Interviewer: The target is a YCII-related domain-containing protein from Streptococcus gallolyticus: MFTMDVVIKNHLIPDDKRDELFEKHAQWVQENYDSGAFLLMGPYTTKEMTGLIIGQADSKVAIEAIAQADAFYPDYADYVINEFNINKINPKIAEIK

The starting binder is an antibody Fv, with heavy and light chains each numbered sequentially: VH: EVQLLESGGGLVRPGGSLRLSCAASEFTFSDYIMVWVRQAPGKGLEWVSAISGEEGNTYYADSVKSRFTISRDNSKNTLYLQMNSLRAEDTAVYYCARALNGWTPEADLWGRGTLVTVSS VL: QSVLTQPPSVSAAPGQKVAVSCSGSSSNIKYVGVSWYQQLPGTAPKLLIYDDSWRPSGIPDRFSGSKSGTSATLGITGLQTGDEADYYCGTYKHSLQRQVFGGGTRLTVL

Co-folded model of the target and the binder:
């Protein structure tokens, strides 16, 4: 299991590339959601242009490969990755509205 | 209970100025992107301006750029909209709103609005 | 000039269901989260749905959101007379760093 903060460097993104890069980023998110690599994700409420991903992969090398496939890599985002082990899952997580 | 309360609306002549205020309560105001949205009588919603929390980055609709200035005073939990060079098409109810998150400014909390009428 | 197109009006009887559509493009619906707002007569807008299908706390599950391609839909089941309102879809445009609203749909409960 891992957490990944995706910290977008929005000020570095050229204006004429912004729509394309965000579209490719959204595709990257959808692909990894569909494969089951990304399990829970969303933007932070108070951190500008920063999103949290909670996911799963077979190794740290696999997690890094997922991050490197994002269109913002390497110039337009930082990826802060922390691996963790599951100790508890509260079934109420599926009922969050 | 979290609340947003707008004030400063009124009747003004074309070319005039108004300053709108929005008082925020019961949340950490400085952490949130804040937004102004307007609605002309009988018309739909129009996004006007936004300001980030700590960094103070500002964003404007093309229709108001250079005439309107968004600002905030985090020590007073207050959002402002300085409106200069007002035109008849600026006539609307102006809503203060709080953005849901830092990625996109979807508004989860709205004030009651304040009416601005620009008329001779 | 609206980037998001909504029908001007829809209607249905109490207890029935209705769908409100919002049509756009790849850059403002397909790859961007869609939000929905209810505006009761004489009141401020209220967020019903964010990021295509999520409900804020306090929104009943008879309100639902979905998206397919470049079209988003707000579904309302078990219609009540208190649901008579204007409904707006919203997205954002990254190239302009601003929110965009649809033209609104008036729901009438007959």
């Amino acid at each position: 299991m891992f957490t990944m903060d995706v910290v977008i460097k929005n000020h570095l993104i050229p204006d004429d590339k912004r729509d394309e890069l965000f579209e490719k980023h959204a595709q990257w998110v959808q692909e990894n959601y569909d494969s089951g690599a990304f399990l829970l994700m969303g933007p932070y409420t108070t951190k500008e242009m920063t999103g949290l991903i909670i996911g799963q992969a077979d190794s740290k090398v696999a997690i890094e490969a997922i991050a490197q496939a994002d269109a913002f890599y390497p110039d337009y985002a930082d990826y802060v990755i922390n691996e963790f082990n599951i100790n508890k899952i509260n079934p109420k997580i599926a009922e969050i509205k | 209970e979290v609340q947003l309360l707008e004030s400063g609306g009124g009747l003004v002549r074309p070319g005039g100025s108004l300053r709108l205020s929005c008082a925020a309560s019961e949340f950490t105001f400085s952490d949130y992107i804040m937004v102004w949205v307007r609605q002309a009588p009988g018309k739909g919603l129009e996004w006007v301006s936004a300001i980030s929390g700590e960094e103070g980055n500002t964003y404007y609709a093309d229709s108001v750029k250079s005439r309107f200035t968004i600002s905030r005073d985090n020590s007073k939990n207050t959002l402002y909209l300085q409106m200069n060079s007002l035109r008849a098409e600026d006539t609307a109810v102006y809503y203060c709103a709080r953005a849901l998150n830092g990625w996109t400014p979807e508004a989860d909390l709205w004030g009651r609005g304040t009416l601005v009428t620009v008329s001779s | 000039q609206s980037v998001l197109t909504q029908p001007p009006s829809v209607s249905a009887a109490p207890g029935q269901k209705v769908a409100v559509s919002c049509s756009g493009s790849s850059s403002n619906i397909k790859y961007v989260g869609v939000s929905w707002y209810q505006q009761l007569p004489g009141t401020a807008p209220k967020l019903l749905i964010y990021d295509d299908s999520w409900r804020p706390s306090g929104i009943p599950d008879r309100f639902s959101g979905s998206k397919s391609g470049t079209s988003a839909t707000l579904g309302i089941t078990g219609l009540q007379t208190g649901d008579e309102a204007d409904y707006y879809c919203g997205t954002y445009k990254h190239s302009l760093q601003r929110q965009v609203f649809g033209g609104g749909t008036r729901l009438t409960v007959l």

Where do they meet?

Designer: Heavy CDR-H3 lies along the target's 43–51 stretch, with heavy W103 among I8, F22, P43 and M49. Heavy CDR-H2 faces target E48, while the light chain meets the helical residues from R18 to Q27 and the tail at I96 and K97. All structures and binding effects here are predictions and may be mistaken. Each design is compared with the best so far, the reference.

Interviewer: What are heavy N57S and light Y31N likely to do to binding?

Designer: Likely nothing, so the reference stays. Heavy N57 only grazes target E48, leaving little to lose. Light Y31 rests against target E23, A26 and Q27 and hydrogen-bonds to Q27. Asparagine reaches only E23, but its hydrogen bond there may compensate.

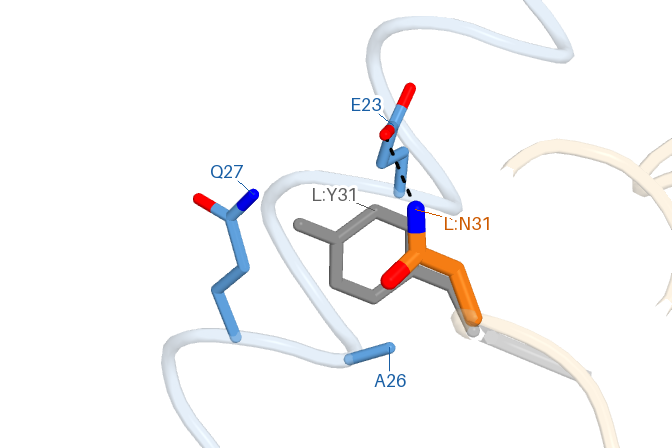
Light Y31N beside target E23, A26 and Q27, with the old side chain gray, the new one orange and target residues blue. Throughout, dashed lines are the polar contacts of just the one model drawn; a bond that most other predictions lack is treated as absent in the text.

Interviewer: What consequence do heavy D31R and N57W have?

Designer: None to speak of in predicted binding. Arginine touches target T46 just as aspartate does, despite the reversed charge, and tryptophan finds no lasting contact. Neither swap is kept.

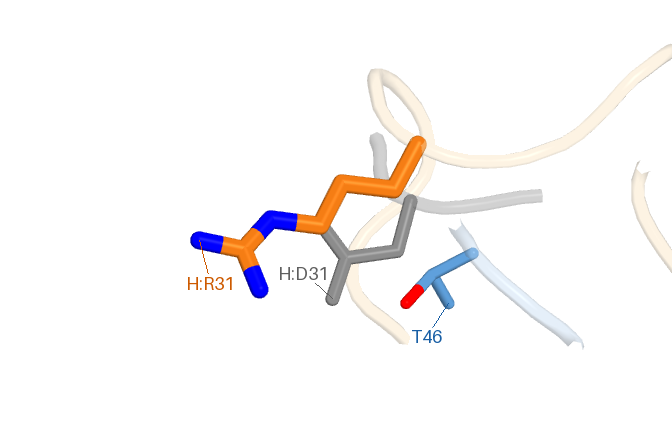
Heavy D31R next to target T46.

Interviewer: Is heavy G102S with W103F an improvement or a regression?

Designer: A predicted regression. Serine keeps glycine's backbone hydrogen bonds to target Y44, T45 and M49, and adds contacts around K47. Phenylalanine still meets target I8, P43 and M49 but loses F22, T50 and G51. The smaller ring probably fills the site less well, though the two swaps can't be separated.

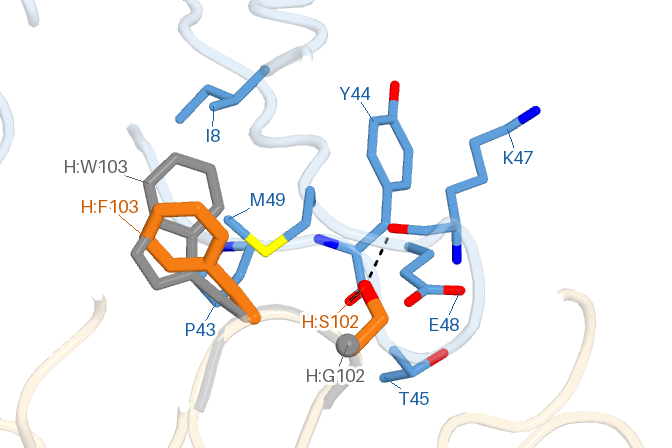
Heavy G102S and W103F among target I8, P43, Y44, T45, K47, E48 and M49.

Interviewer: Would light H94Y with Q97N beat the reference?

Designer: Most likely yes, by a wide margin, and this becomes the reference. Tyrosine keeps histidine's contacts with target R18 and F22 and extends to M49. Asparagine turns a glancing contact into a hydrogen bond with target N10. Heavy W103 also gains target H25 and light Y92 gains M49, although heavy G102 loses its bond to T45. Fuller aromatic packing and the new polar bond could both contribute.

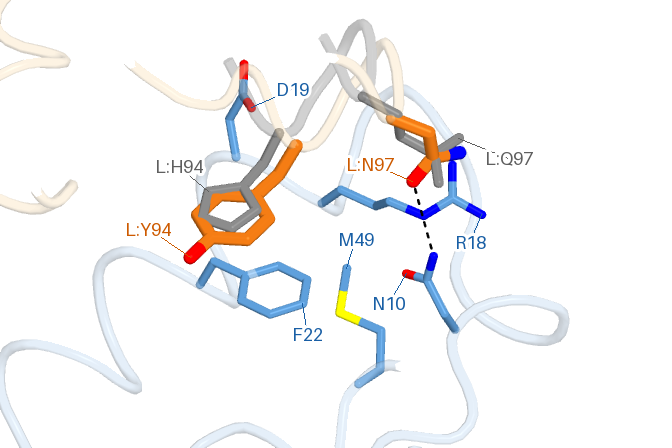
Light H94Y and Q97N with target N10, R18, D19, F22 and M49.

Interviewer: Are light Y31G and Y92A likely to reinforce the interaction?

Designer: No, they likely undermine it severely. Glycine gives up the contacts with target E23, A26 and Q27, and alanine no longer reaches M49. Heavy W103 also slips from target T50 and G51, and light Y94 from R18, so removing both rings seems to loosen their neighbors.

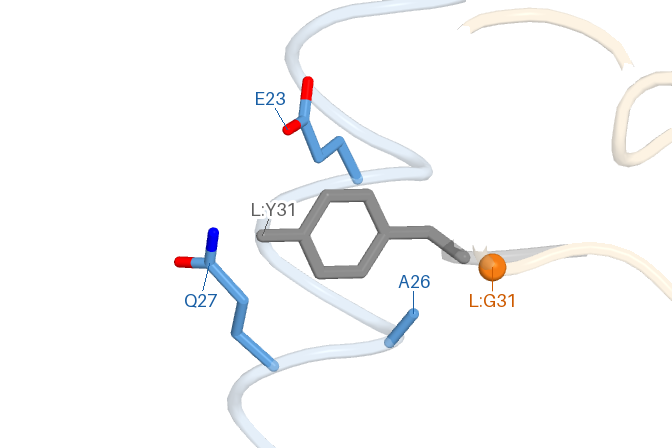
Light Y31G opposite target E23, A26 and Q27.

Interviewer: Are heavy S52N and light K93L predicted to strengthen or weaken binding?

Designer: To weaken it greatly, with no reliable bound arrangement emerging. In the reference, heavy S52 skims target E48 and light K93 forms a salt bridge with D19. Leucine can't supply that charge, which is one plausible cause.

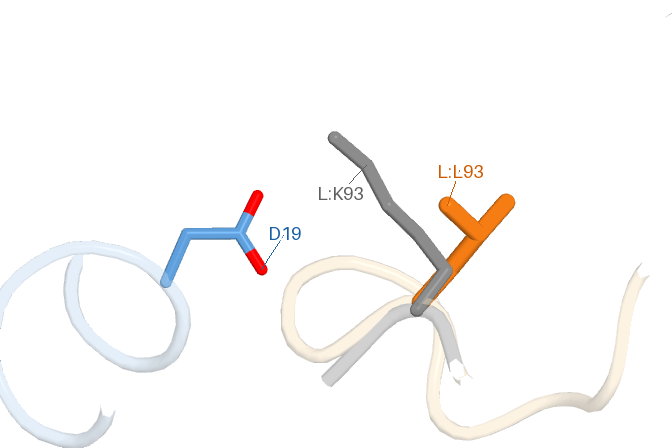
Light K93L near target D19, laid onto the earlier design's pose.

Interviewer: What are light N28S and S53D likely to do?

Designer: Likely enhance binding, and both carry forward into a new reference. Light position 28 has no lasting target contact either way. Light S53 has none either, but aspartate forms a salt bridge with target K97. That charge pairing is the more evident explanation, though it isn't tested alone.

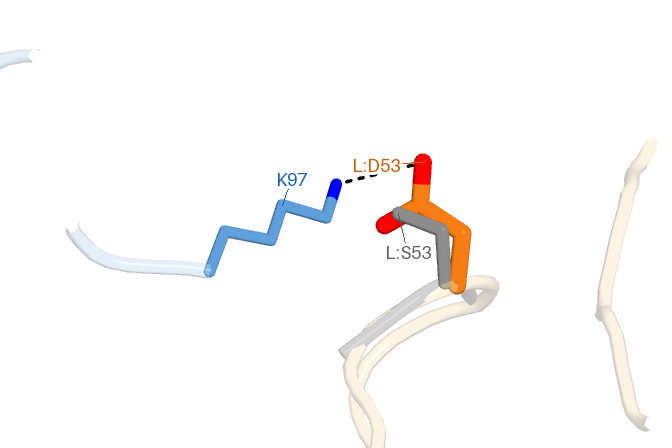
Light S53D beside target K97.

Interviewer: What follows from heavy I33A with light I29L?

Designer: Predicted binding becomes much weaker. Heavy I33 only brushes target E48, and alanine, like either residue at light 29, makes no stable contact. Yet heavy Y32 loses target T46 and light S27 loses D19. The isoleucines may support their loops, but direct contacts don't explain so large a drop.

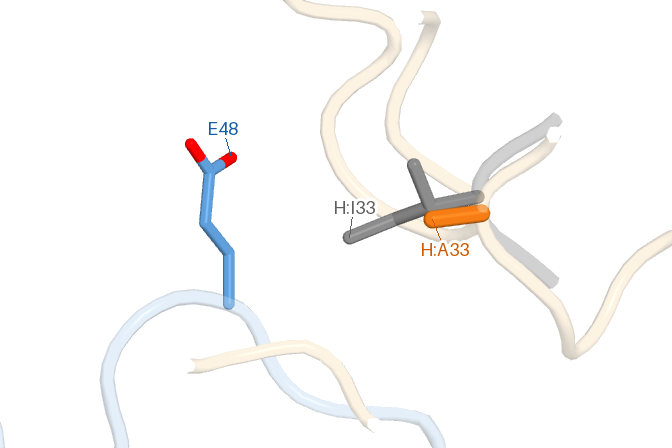
Heavy I33A near target E48.

Interviewer: Is heavy S30G with P105R a step forward or back?

Designer: A long step back in the predictions, with no dependable placement on the target. Neither original residue holds a target contact. Adding glycine and removing proline can both loosen a backbone, so loop shape may be involved.

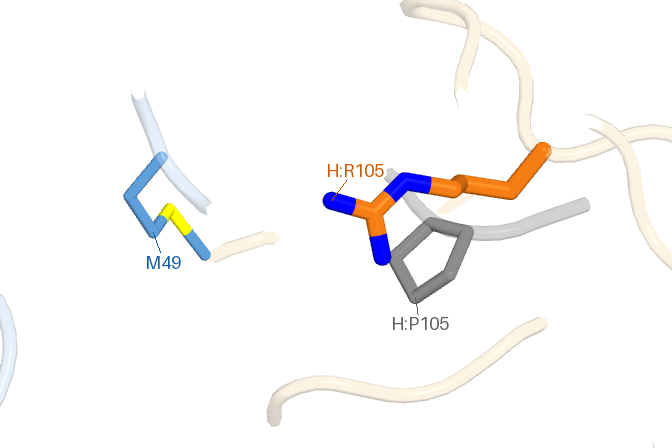
Heavy P105R with target M49.

Interviewer: Would light W54F with Y92A outdo the reference?

Designer: Probably not; it would fall far short. Phenylalanine preserves tryptophan's contact with target K97, but alanine loses M49. The salt bridge from light K93 to target D19 also goes, as does heavy W103's contact with G51. Both designs containing Y92A fare badly, which casts suspicion on it without isolating it.

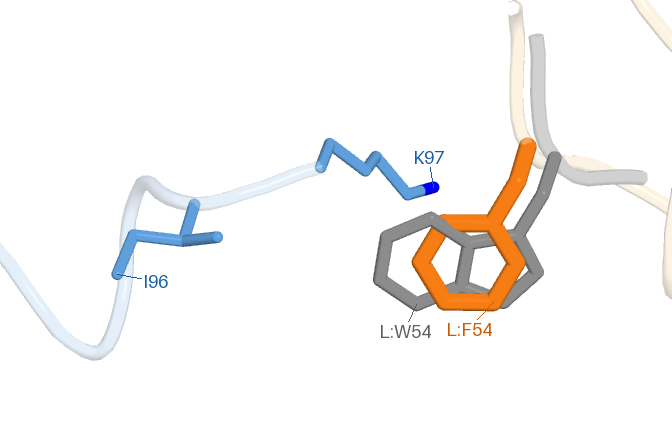
Light W54F beside target I96 and K97.

Interviewer: Is the interaction likely to be reinforced by heavy I33A with P105R?

Designer: No, likely undermined. Arginine gains a salt bridge to target E48 that proline can't make, while alanine loses isoleucine's faint contact there. Heavy Y32 again leaves target T46, and heavy W103 loses H25. The new charge pair apparently doesn't repay the disturbed packing.

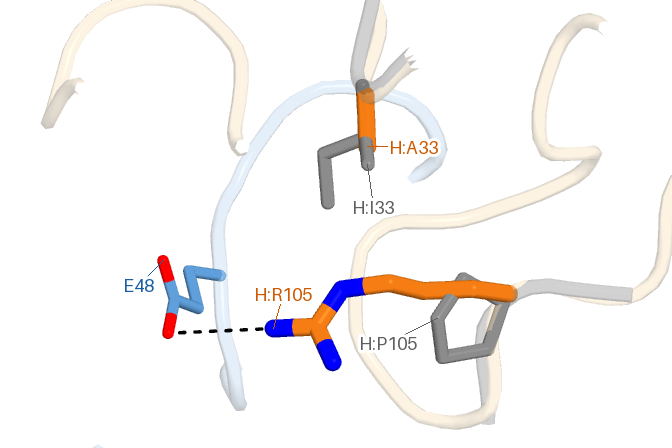
Heavy P105R and I33A around target E48.

Interviewer: Do heavy D31Y and light S95R strengthen or weaken binding?

Designer: They're predicted to weaken it sharply. Tyrosine still touches target T46, though heavy Y32 no longer does. Light S95 hydrogen-bonds to target D19 through both backbone and side chain, whereas arginine merely skims D15 and R18. A small hydroxyl seems to suit D19 better here than a long, positive side chain.

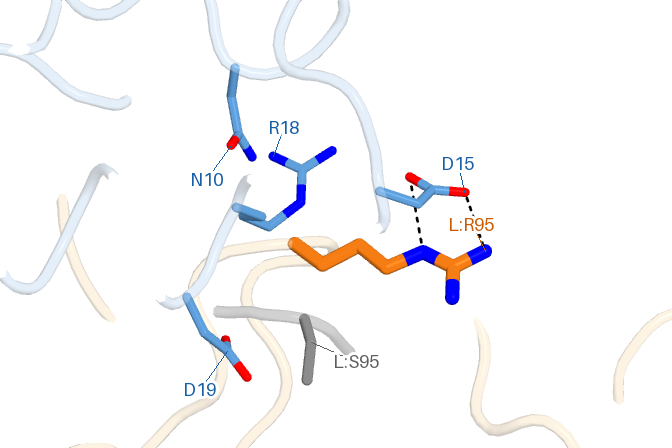
Light S95R among target N10, D15, R18 and D19.

Interviewer: What are heavy S52W and light W54I likely to do to binding?

Designer: Likely diminish it greatly, and no trustworthy complex emerges. In the reference, heavy S52 sits against target E48 and light W54 against K97. Tryptophan may crowd the first site, and isoleucine lacks a flat ring for the lysine to lie along, but either explanation is tentative.

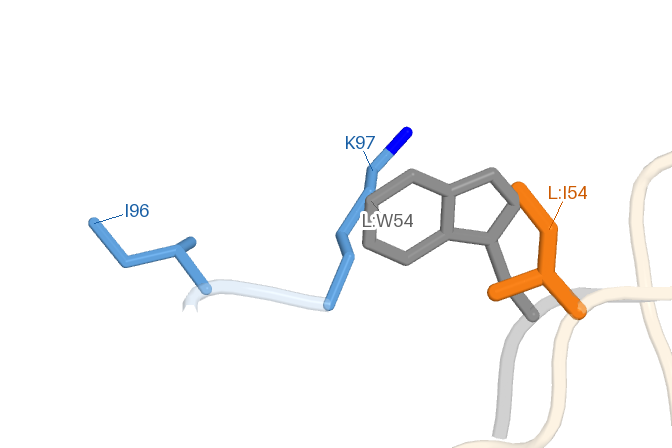
Light W54I near target I96 and K97.

Interviewer: What consequence do heavy S52R and light Y31D have?

Designer: Binding is expected to become far weaker. Arginine forms a salt bridge with target E48 and reaches M49, but heavy N57 and Y59 lose their hydrogen bonds to E48, and heavy W103 loses F22. Aspartate trades tyrosine's helix contacts for a negative charge near target E23. Since the similarly sized asparagine is tolerated at light 31, repulsion is a reasonable suspect.

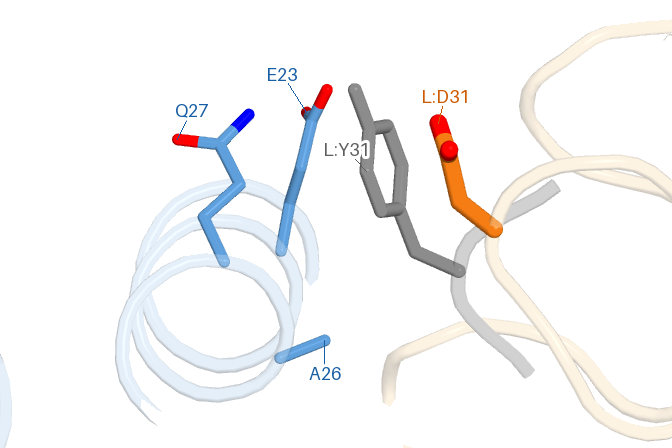
Light Y31D facing target E23, A26 and Q27.

Interviewer: Is heavy D31Y with W103R an improvement or a regression?

Designer: A large predicted regression, without a credible binding position. Heavy D31 touches only target T46, but heavy W103 spans I8, F22, H25, P43, M49, T50 and G51. Putting a flexible, charged side chain in that largely nonpolar site is the likelier problem.

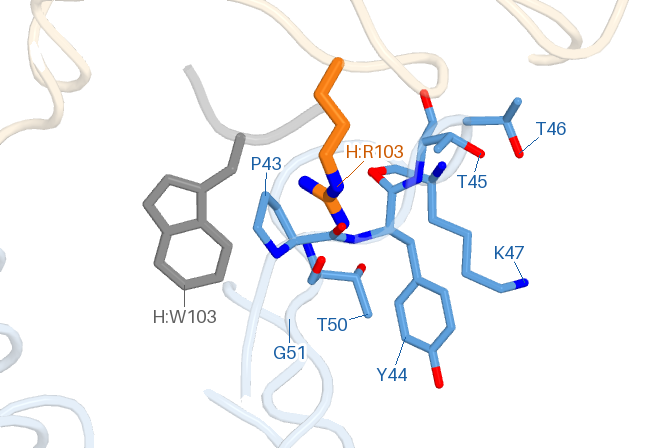
Heavy W103R with target P43, Y44, T45, T46, K47, T50 and G51, laid onto the earlier design's pose.

Interviewer: Would light S26N with Y31I beat the reference?

Designer: Probably not; it would trail far behind. Asparagine loses serine's slight contact with target E23. Isoleucine touches E23 but misses A26 and Q27, and its side chain can't hydrogen-bond as tyrosine or asparagine can. Light S27 and K93 also let go of target D19, and light Y92 of M49, suggesting a wider shift.

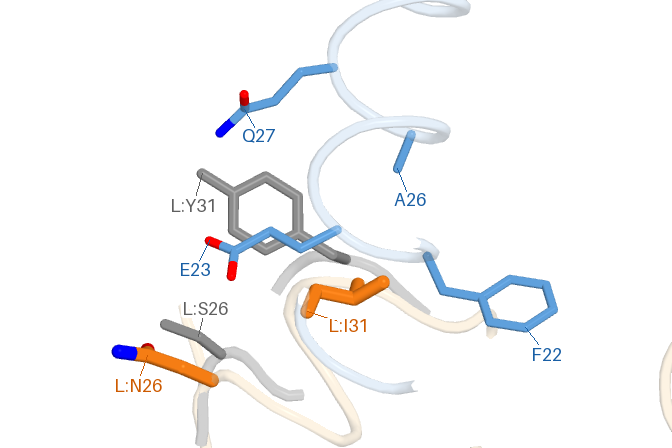
Light Y31I and S26N by target F22, E23, A26 and Q27.

Interviewer: Are heavy I33G and G102T likely to reinforce the interaction?

Designer: No, they likely undermine it badly, leaving the bound arrangement uncertain. In the reference, heavy G102 bonds backbone to backbone with target Y44 and M49. Serine keeps those bonds, but branched threonine may not fit. Glycine at heavy 33 removes the side chain near target E48 and could also unsettle its loop.

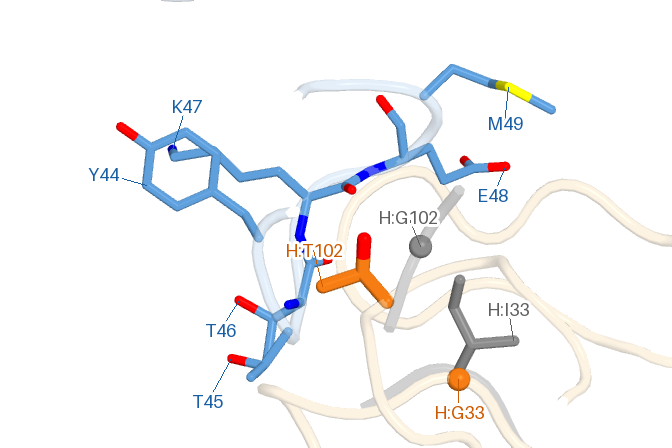
Heavy G102T and I33G with target Y44, T45, T46, K47, E48 and M49, laid onto the earlier design's pose.

Interviewer: Which design comes out best overall?

Designer: The one with light N28S, S53D, H94Y and Q97N and an unchanged heavy chain. It is predicted to bind far better than the start, with a confidently modelled interface.

Its sequence is: VH: EVQLLESGGGLVRPGGSLRLSCAASEFTFSDYIMVWVRQAPGKGLEWVSAISGEEGNTYYADSVKSRFTISRDNSKNTLYLQMNSLRAEDTAVYYCARALNGWTPEADLWGRGTLVTVSS VL: QSVLTQPPSVSAAPGQKVAVSCSGSSSSIKYVGVSWYQQLPGTAPKLLIYDDDWRPSGIPDRFSGSKSGTSATLGITGLQTGDEADYYCGTYKYSLNRQVFGGGTRLTVL

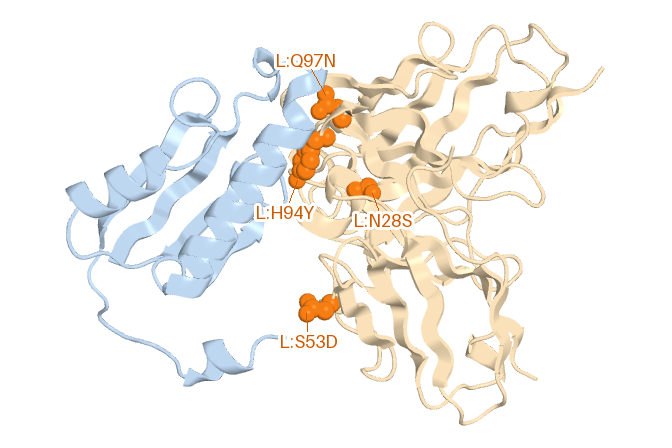
The final complex, with the target pale blue, the binder pale orange and side chains that differ from the start as orange spheres.

Interviewer: So what does this target want from a binder?

Designer: The predictions favor an aromatic center: tryptophan at heavy 103 in the site lined by target I8, F22, P43 and M49, with tyrosines at light 92 and 94 also meeting M49. Beside it, glycine at heavy 102 pairs with the target's backbone.

Around that center, they favor well-matched polar partners: light K93 and S95 for target D19, light N97 for N10, light D53 for K97 with an aromatic at light 54, and heavy N57 and Y59 for E48, with a small serine at heavy 52. Light 31 seems to need a neutral hydrogen-bonding side chain, tyrosine or asparagine.

Because the swaps come in pairs, individual blame remains an inference. Still, the predictions argue against shrinking the central aromatics, placing negative charge by target E23, or disturbing heavy I33 and P105, which hardly touch the target. They also discourage adding an arginine for target E48 at the expense of the contacts already there.